An exposed β-strand flanked by helices poses a mixed chemical problem: a binder must satisfy backbone hydrogen-bonding groups, cover nonpolar side chains and accommodate nearby charges, all with one fold. Here that surface belonged to a type II toxin-antitoxin system RelE/ParE family toxin from Longimicrobium sp.

Target sequence: MDDSVKVLTSPWYMLELRALPRDHQDQIQRKLIAFAAKGWSAAMADQTVKHLQDGIYELRVLAHGPAFRLLFFVVPGRRPRLIVVTTCAAKSLTLKRRLLDAEIRRAKGRRTAWMENDKKDEEGTDER

Starting 63-residue minibinder: MIEIVKMRGGKITVYDTDGNEMADEKEIKRVLRKHLRLMGYDAKKVKKMSLEELKEALRKLMQ

Backbone model:
């Protein structure tokens, strides 16, 4: 399936998710699974997912009341398409581009750490 | 492969992207080790940990 999406969570995303009320956690997780099932092209076409900056993407989640933003990146060269969710943030109705820019910078830093750790993980795993 | 880690009521579950619970212990351990390493755990120590030790460590981080 060339449109398939594989999703990895990260510990940073898990910590941020755990800070939310349980019903929001469930809704966010369901939307993430639904994204993987829908596939890349459909999610981009209906704007469920959009590119923000420099390979950082957003999955929008509308919970009952608040909206949330999941930031993720795409791991190069993987088939099917592999994404890593780095960030879960509540969307501020009053805050602007500066807050989003900070979230994007955080996601980029987490991408760097994840990619560097991924290289070492593959070399150090004995279960192969 | 693709792993979504969820914690509910202290139970840690790893799912594939189709929403199915992952059952392969080796793959679950690999995912949990990666999470712990990203949170600063020593790589040599996490390689020696059992599945339950990995889950407990992650549970403590998420509490």
């Amino acid at each position: 399936m060339d449109d398939s999406v594989k999703v990895l969570t990260s510990p940073w995303y898990m910590l941020e998710l755990r800070a939310l009320p349980r019903d929001h956690q469930d809704q966010i997780q369901r939307k993430l699974i639904a994204f993987a099932a829908k596939g890349w092209s459909a999610a981009m076409a209906d704007q469920t997912v959009k590119h923000l900056q420099d390979g950082i993407y957003e999955l929008r989640v509308l919970a009952h009341g608040p909206a949330f933003r999941l930031l993720f990146f795409v791991v190069p060269g993987r088939r099917p398409r592999l994404i890593v969710v780095t960030t879960c943030a509540a969307k501020s109705l009053t805050l602007k581009r500066r807050l989003l820019d900070a979230e994007i910078r955080r996601a980029k830093g987490r991408r760097t750490a994840w990619m560097e750790n991924d290289k070492k993980d593959e070399e150090g795993t004995d279960e192969r | 492969m693709i792993e979504i880690v969820k914690m509910r009521g202290g139970k840690i579950t790893v799912y594939d992207t189709d929403g199915n619970e992952m059952a392969d212990e080796k793959e679950i351990k690999r995912v949990l080790r990666k999470h712990l390493r990203l949170m600063g755990y020593d790589a040599k120590k996490v390689k020696k940990m059992s599945l339950e030790e990995l889950k407990e460590a992650l549970r403590k981080l998420m509490q």

All structures and outcomes were computed, so statements about binding reflect the predicted quality of the interface and rest on no experiment. Each variant was made from, and compared with, the best design so far, called the incumbent. Edited residues always belong to the binder.

## Variant 1: Thr17 to Phe

Changing Thr17 to Phe was predicted to boost binding greatly. The starting design could not be placed reliably on the target, whereas Phe17, in a loop, packed against target Lys6, Val7, Leu8 and Leu82. A large nonpolar ring probably anchored the binder by covering a patch that threonine could not. The edit was carried forward.

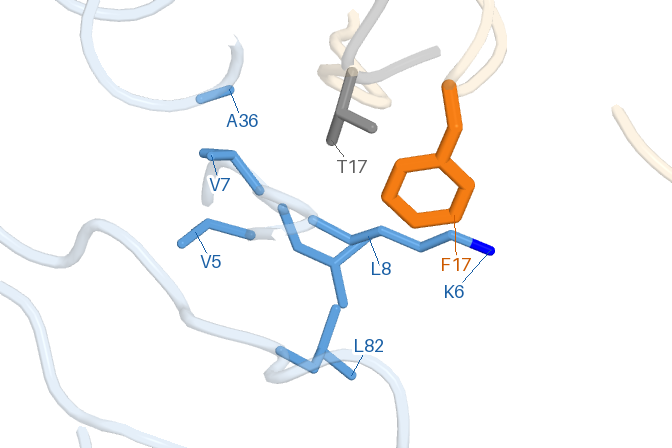
Thr17 to Phe, with the old side chain in gray, the new one in orange and target residues, including Lys6, Val7, Leu8 and Leu82, in blue. Only one of the repeated predictions is pictured each time, with dashes for its possible hydrogen bonds; the discussion ignores those that don't recur across predictions.

## Variant 2: Leu61 to His

The Leu61 to His variant ranked worse and was dropped. Leu61, in the third helix, had only grazed target Leu15, yet histidine left the binder without a dependable pose. The leucine may have mattered more for the binder's own packing than for direct contact.

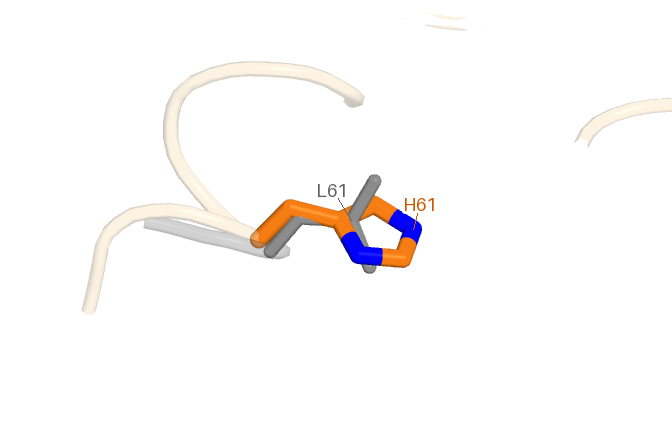
Leu61 to His, with no target residue near enough to be drawn.

## Variant 3: Glu3 to Trp

The calculation disfavored Glu3 to Trp, and the incumbent stood. Glu3, in the first strand, had formed backbone-to-backbone hydrogen bonds with target Val7 and Thr9 while resting against Leu8. With tryptophan, no well-defined complex emerged, perhaps because the bulky ring obstructed this strand pairing.

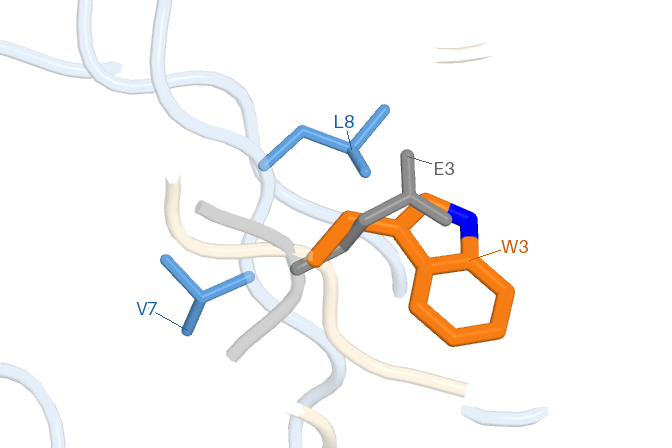
Glu3 to Trp beside target Val7 and Leu8.

## Variant 4: Lys34 to Arg

With Lys34 changed to Arg, the design ranked better and became the incumbent. Lys34, in the first helix, had lain against target Trp114 and formed salt bridges with Asp118 and Asp121. Arginine retained only the Asp118 bridge, and binder Met62 lost a backbone hydrogen bond to target Arg18. Arginine generally pairs well with carboxylates, but these contacts did not explain the gain.

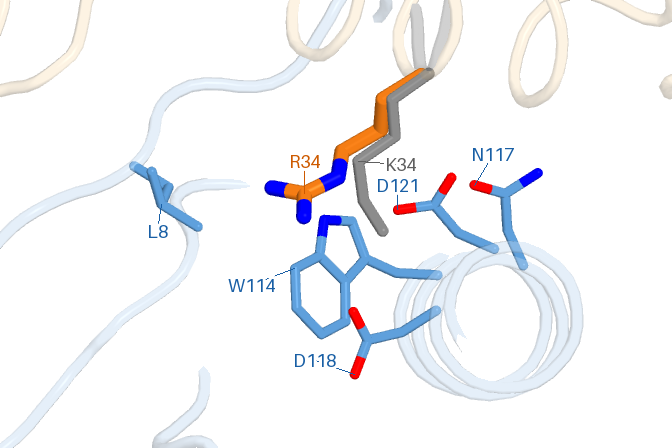
Lys34 to Arg near target Trp114, Asn117, Asp118 and Asp121.

## Variant 5: Phe17 to Val and Met62 to Ile

Combining Phe17 to Val with Met62 to Ile made the design far less likely to bind, by the model, and neither edit was kept. Valine lost the ring's contacts with target Lys6, Leu8 and Leu82. In the third helix, Ile62 still touched target Met14 and Leu15 but gave up packing with Pro11 and Arg18, gaining a backbone hydrogen bond to the latter. New contacts elsewhere, including a salt bridge from binder Lys6 to target Asp26, apparently could not offset the lost nonpolar coverage. The two edits' effects were not separable.

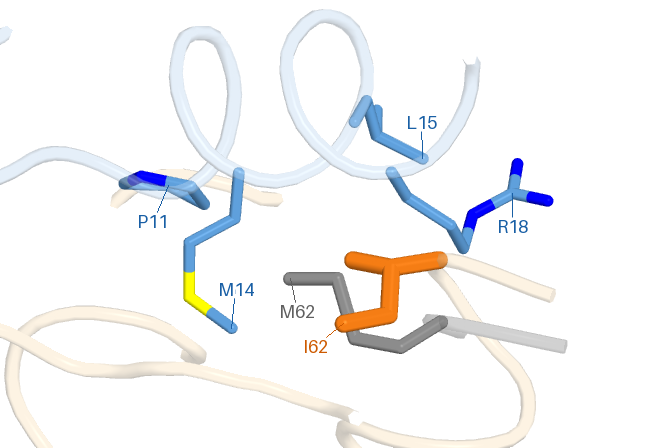
Met62 to Ile among target Pro11, Met14, Leu15 and Arg18.

## Variant 6: Arg8 to His and Phe17 to Thr

Arg8 to His together with Phe17 to Thr ranked far worse and was discarded. In the first strand, histidine stayed against target Arg22 while removing a close approach of positive charges. Thr17, however, abandoned the patch of target Lys6, Leu8 and Leu82 and merely brushed Ile33. Given variant 1, losing the ring was the likelier cause, and any benefit of histidine remained unknown.

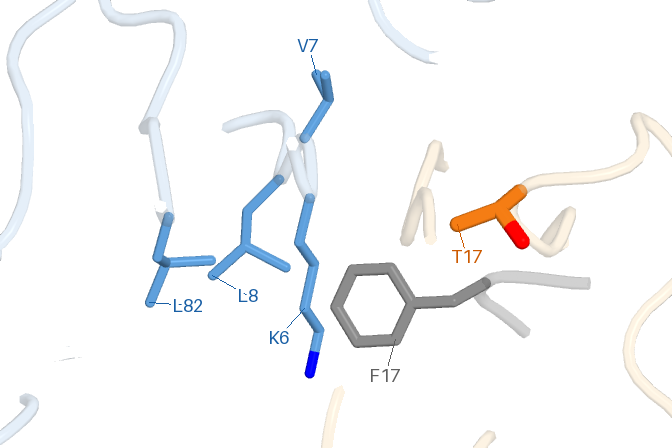
Phe17 to Thr with target Lys6, Val7, Leu8 and Leu82.

## Variant 7: Lys6 to Glu

Binder Lys6 to Glu was predicted to diminish binding and was not retained. Both side chains made only glancing contact with target Gln29 from the first strand. Elsewhere, binder Ile4 shifted from target Thr9 to Gln29, and binder Arg34 lost its bridge to target Asp118, although binder Met62 regained its hydrogen bond to target Arg18. The charge reversal may have acted indirectly, by altering how the binder sat.

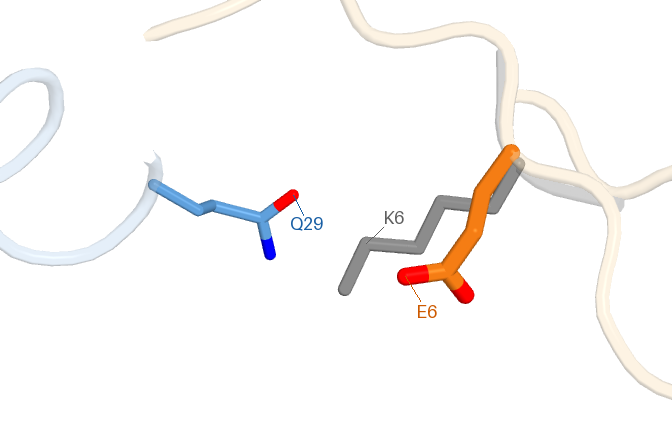
Binder Lys6 to Glu near target Gln29.

## Variant 8: Glu3 to Asp

Glu3 to Asp was strongly disfavored by the calculation, so glutamate stayed. Although the charge was unchanged, pairing with target Val7 and Thr9 and packing with Leu8 gave way to an uncertain placement. Aspartate is shorter and a poorer strand former, either of which could have undermined the pairing.

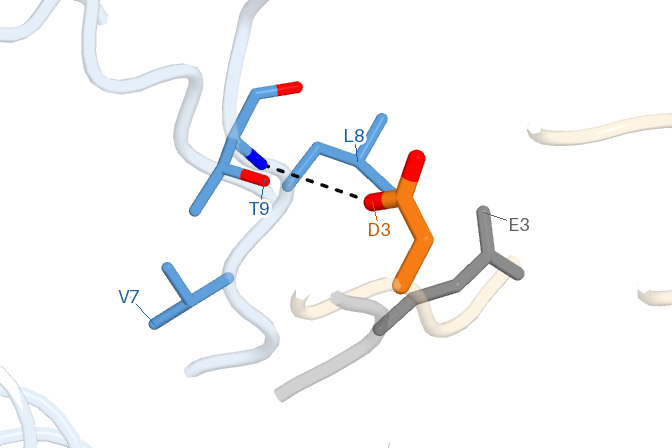
Glu3 to Asp alongside target Val7, Leu8 and Thr9.

## Variant 9: Glu3 to Asp and Met7 to Lys

Pairing Glu3 to Asp with Met7 to Lys ranked worse, leaving the incumbent in place. Asp3 hydrogen-bonded to target Gln29 instead of the target strand, and Lys7 lacked methionine's packing and backbone hydrogen bond with target Arg18. Binder Ile2 left target Val7, Leu32 and Ile33 and gained a backbone hydrogen bond to Thr9. The binder's N-terminal segment appeared to have slipped, again suggesting that aspartate supported the original pairing poorly.

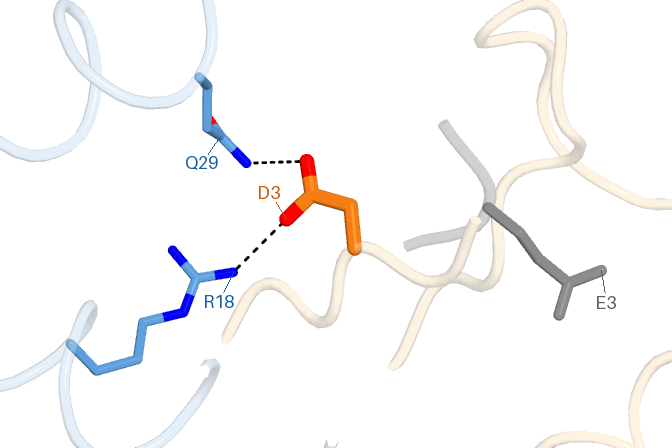
Glu3 to Asp, with the old binder laid onto the new pose, near target Arg18 and Gln29.

## Variant 10: Lys47 to Tyr

Lys47 to Tyr ranked about the same and was not adopted. Lysine, in the second helix, had scarcely reached target Thr125, and tyrosine found no lasting partner. An aromatic ring seemed to offer little at this peripheral position.

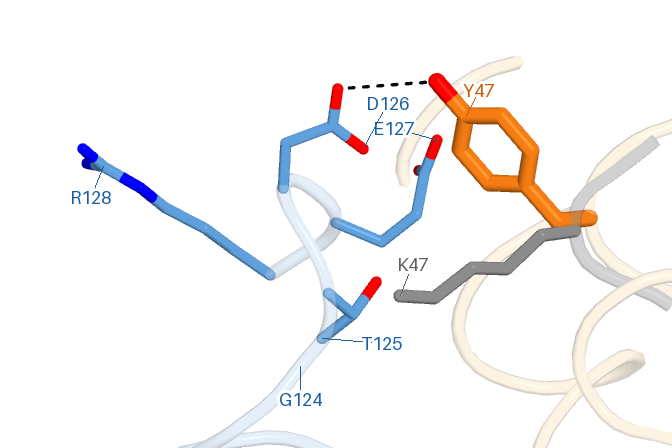
Lys47 to Tyr near the target segment from Gly124 to Arg128.

## Variant 11: Phe17 to Tyr

Phe17 to Tyr was predicted to diminish binding sharply and was rejected. Tyrosine kept contact with target Lys6 and Leu8 but not Leu82, and binder Ile4 came away from target Thr9. The added hydroxyl was probably costly to bury in a largely nonpolar patch. The return of binder Met62's hydrogen bond to target Arg18 did not compensate.

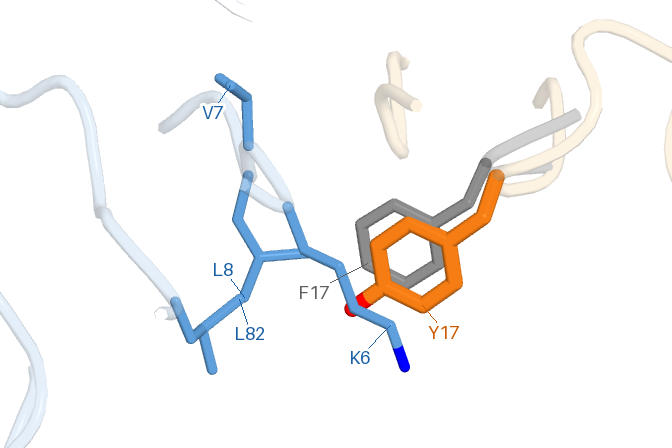
Phe17 to Tyr against target Lys6, Val7, Leu8 and Leu82.

## Variant 12: Met1 to Tyr and Lys47 to Gly

The variant carrying Met1 to Tyr and Lys47 to Gly ranked far worse and was set aside. Tyr1 preserved the backbone hydrogen bond with target Val7, and Gly47 lost only a marginal contact with target Thr125, so the contacts did not account for the drop. Glycine may have destabilized the second helix, but neither edit was tested alone.

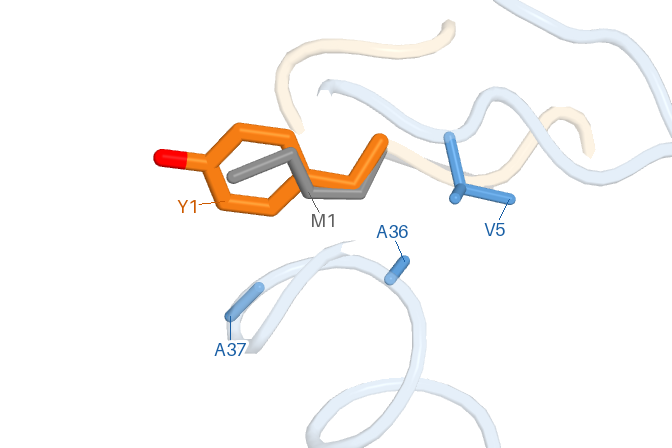
Met1 to Tyr near target Val5, Ala36 and Ala37.

## Variant 13: Met7 to Leu and Met39 to Leu

By the model, Met7 to Leu plus Met39 to Leu made binding less likely, and both methionines stayed. Leu7 reproduced the contacts with target Arg18, and Leu39, in the first helix, still met target Pro11. Binder Met62, however, lost its contact with that proline. Branched side chains may have disturbed neighboring packing that flexible methionines allowed.

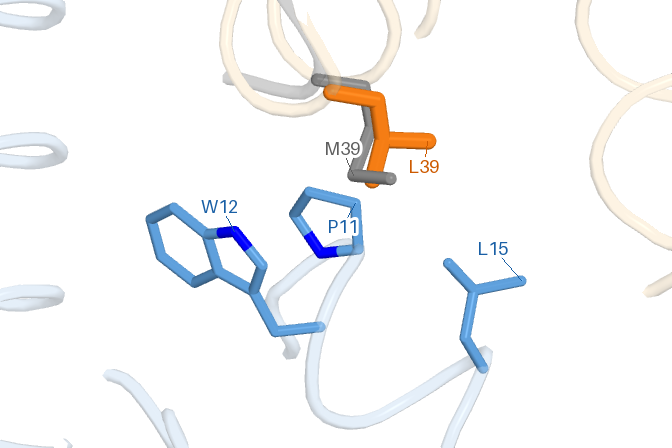
Met39 to Leu with target Pro11, Trp12 and Leu15.

## Variant 14: Leu38 to Met

The calculation strongly disfavored Leu38 to Met, which was not kept. From the first helix, either residue nestled among target Pro11, Trp12, Trp114 and Asn117, but with methionine, binder Glu3 lost its backbone pairing with target Thr9. Leucine's shape may have held the helix in a position compatible with the strand pairing.

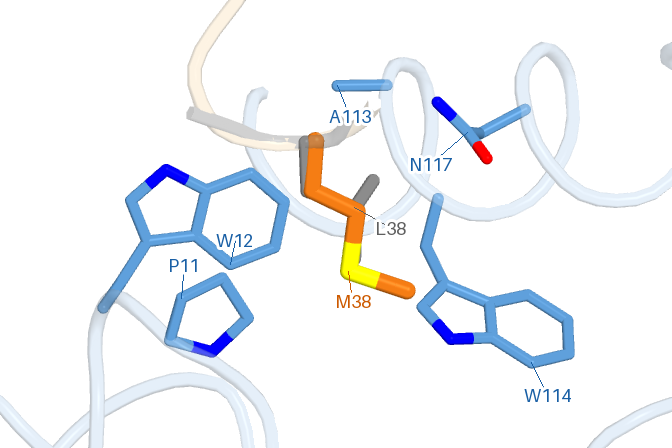
Leu38 to Met among target Pro11, Trp12, Trp114 and Asn117.

## Variant 15: Met1 to Asn

Met1 to Asn was predicted to boost binding and was carried forward. Asparagine maintained the backbone hydrogen bond with target Val7 and added packing against target Lys6 and Ala36. A compact polar residue plausibly suited this chain end, beside a charged target side chain, better than a long nonpolar one.

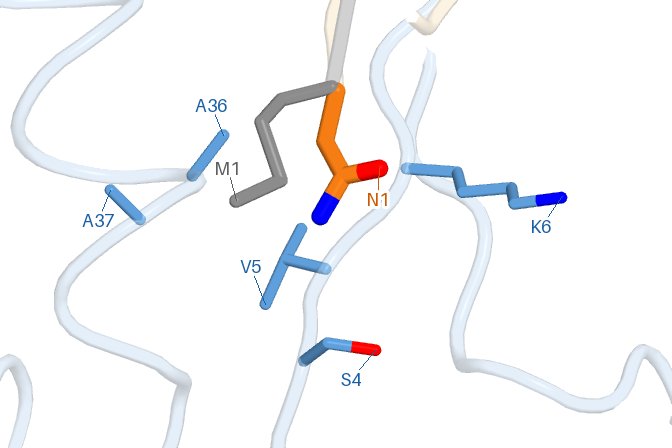
Met1 to Asn near target Val5, Lys6 and Ala36.

## Variant 16: Met39 to Leu

On its own, Met39 to Leu ranked worse, and methionine was retained. In this incumbent Met39 touched both target Pro11 and Leu15, whereas leucine reached only Pro11. Methionine's longer, more flexible chain probably fitted this surface better, which could also have contributed to the outcome of variant 13.

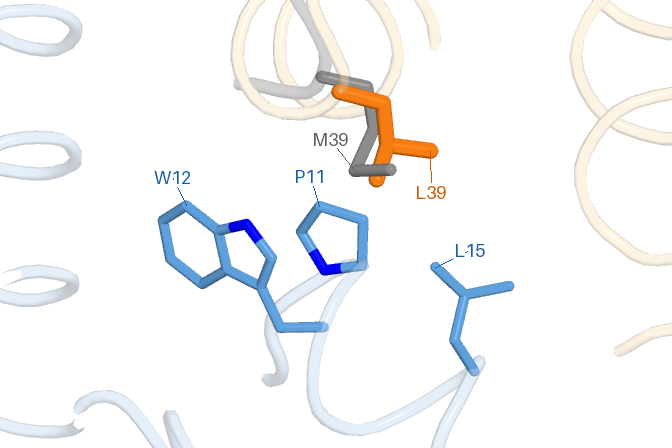
Met39 to Leu beside target Pro11, Trp12 and Leu15.

## Variant 17: Ile2 to Val and Ile4 to Arg

Ile2 to Val together with Ile4 to Arg was favored by the calculation, and both edits entered the incumbent. Val2 covered target Val7, Leu32 and Ile33 as isoleucine had, and Arg4, in the first strand, preserved the contact with target Thr9. The unchanged contacts left the gain unexplained, and neither edit could be credited individually.

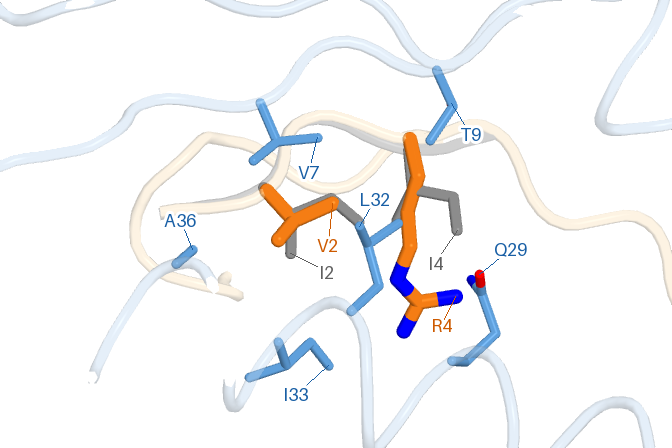
Ile2 to Val and Ile4 to Arg with target Val7, Thr9, Gln29, Leu32 and Ile33.

## Variant 18: Lys44 to Arg

Lys44 to Arg left predicted binding essentially unchanged, and the incumbent stood. Neither side chain engaged the target persistently from the second helix, consistent with a neutral exchange of like charges away from the interface.

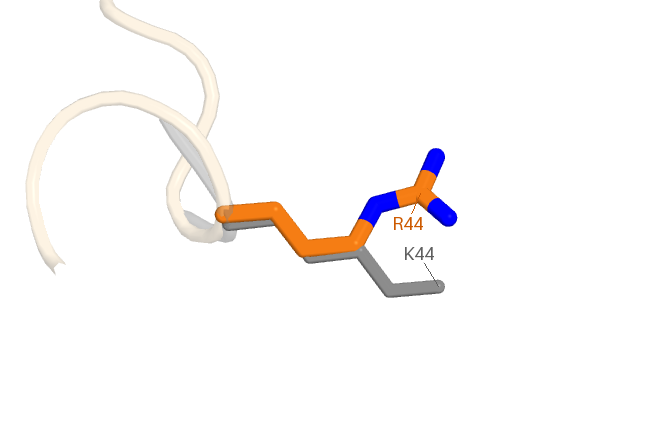
Lys44 to Arg, with no target residue close enough to be shown.

## Variant 19: Phe17 to Tyr

Repeated on the updated incumbent, Phe17 to Tyr ranked worse and was dropped. Phenylalanine had contacted target Lys6, Val7 and Leu8. Tyrosine lost Val7, and binder Asn1 lost a hydrogen bond to target Lys6. As in variant 11, the hydroxyl seemed ill suited to this patch, though the penalty was smaller here.

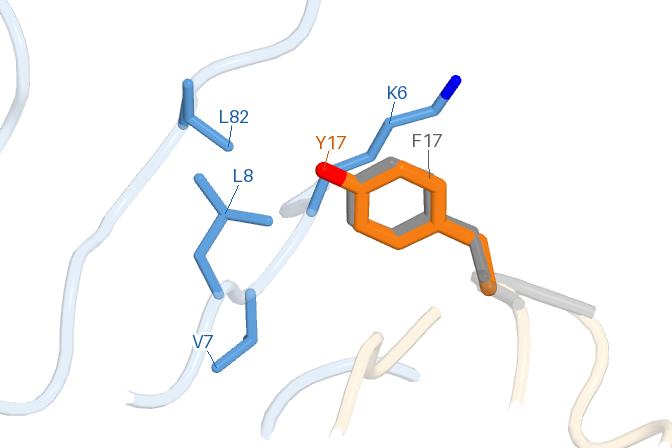
Phe17 to Tyr beside target Lys6, Val7, Leu8 and Leu82.

## The final design and the target's preferences

The best design overall was variant 17, which carried Met1 to Asn, Ile2 to Val, Ile4 to Arg, Thr17 to Phe and Lys34 to Arg. It ranked far better than the start and had a confidently predicted interface.

Final sequence: NVERVKMRGGKITVYDFDGNEMADEKEIKRVLRRHLRLMGYDAKKVKKMSLEELKEALRKLMQ

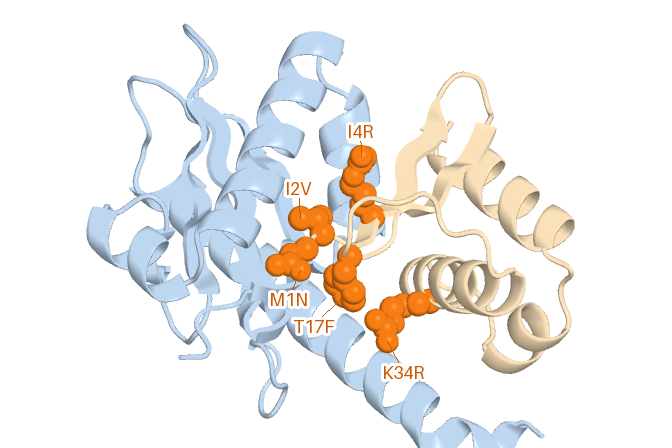
The whole final complex, with the target in pale blue, the binder in pale orange and side chains that differ from the start as orange spheres.

The predictions favored a binder that paired its backbone with target Val7 and Thr9 and placed a nonpolar aromatic ring, Phe17, over target Lys6 and Leu8. Along the paired segment, they preferred compact, polar asparagine at position 1 and glutamate at position 3. They also favored aliphatic Val2, against target Val7, Leu32 and Ile33, in combination with Arg4.

On the target's helices, the preferred packing was specific in shape: leucine at binder position 38 against target Trp12 and Trp114, and methionine at 39 beside target Pro11. Binder Met62 spanned target Pro11, Met14, Leu15 and Arg18, and binder Met7 also met Arg18, although neither methionine was edited alone. Positive side chains faced target Asp118 and Asp121, with arginine preferred to lysine at binder position 34. In the final model it bridged both aspartates, and binder Arg37 also bridged Asp121.

The calculations argued against a smaller or hydroxyl-bearing residue at binder position 17, aspartate or tryptophan at 3, glutamate at 6, histidine at 61, and exchanging leucine and methionine at 38 or 39. Lys44 to Arg and Lys47 to Tyr, at the periphery, made little difference, whereas at positions 3, 17 and 38 even a conservative edit could carry a large predicted cost.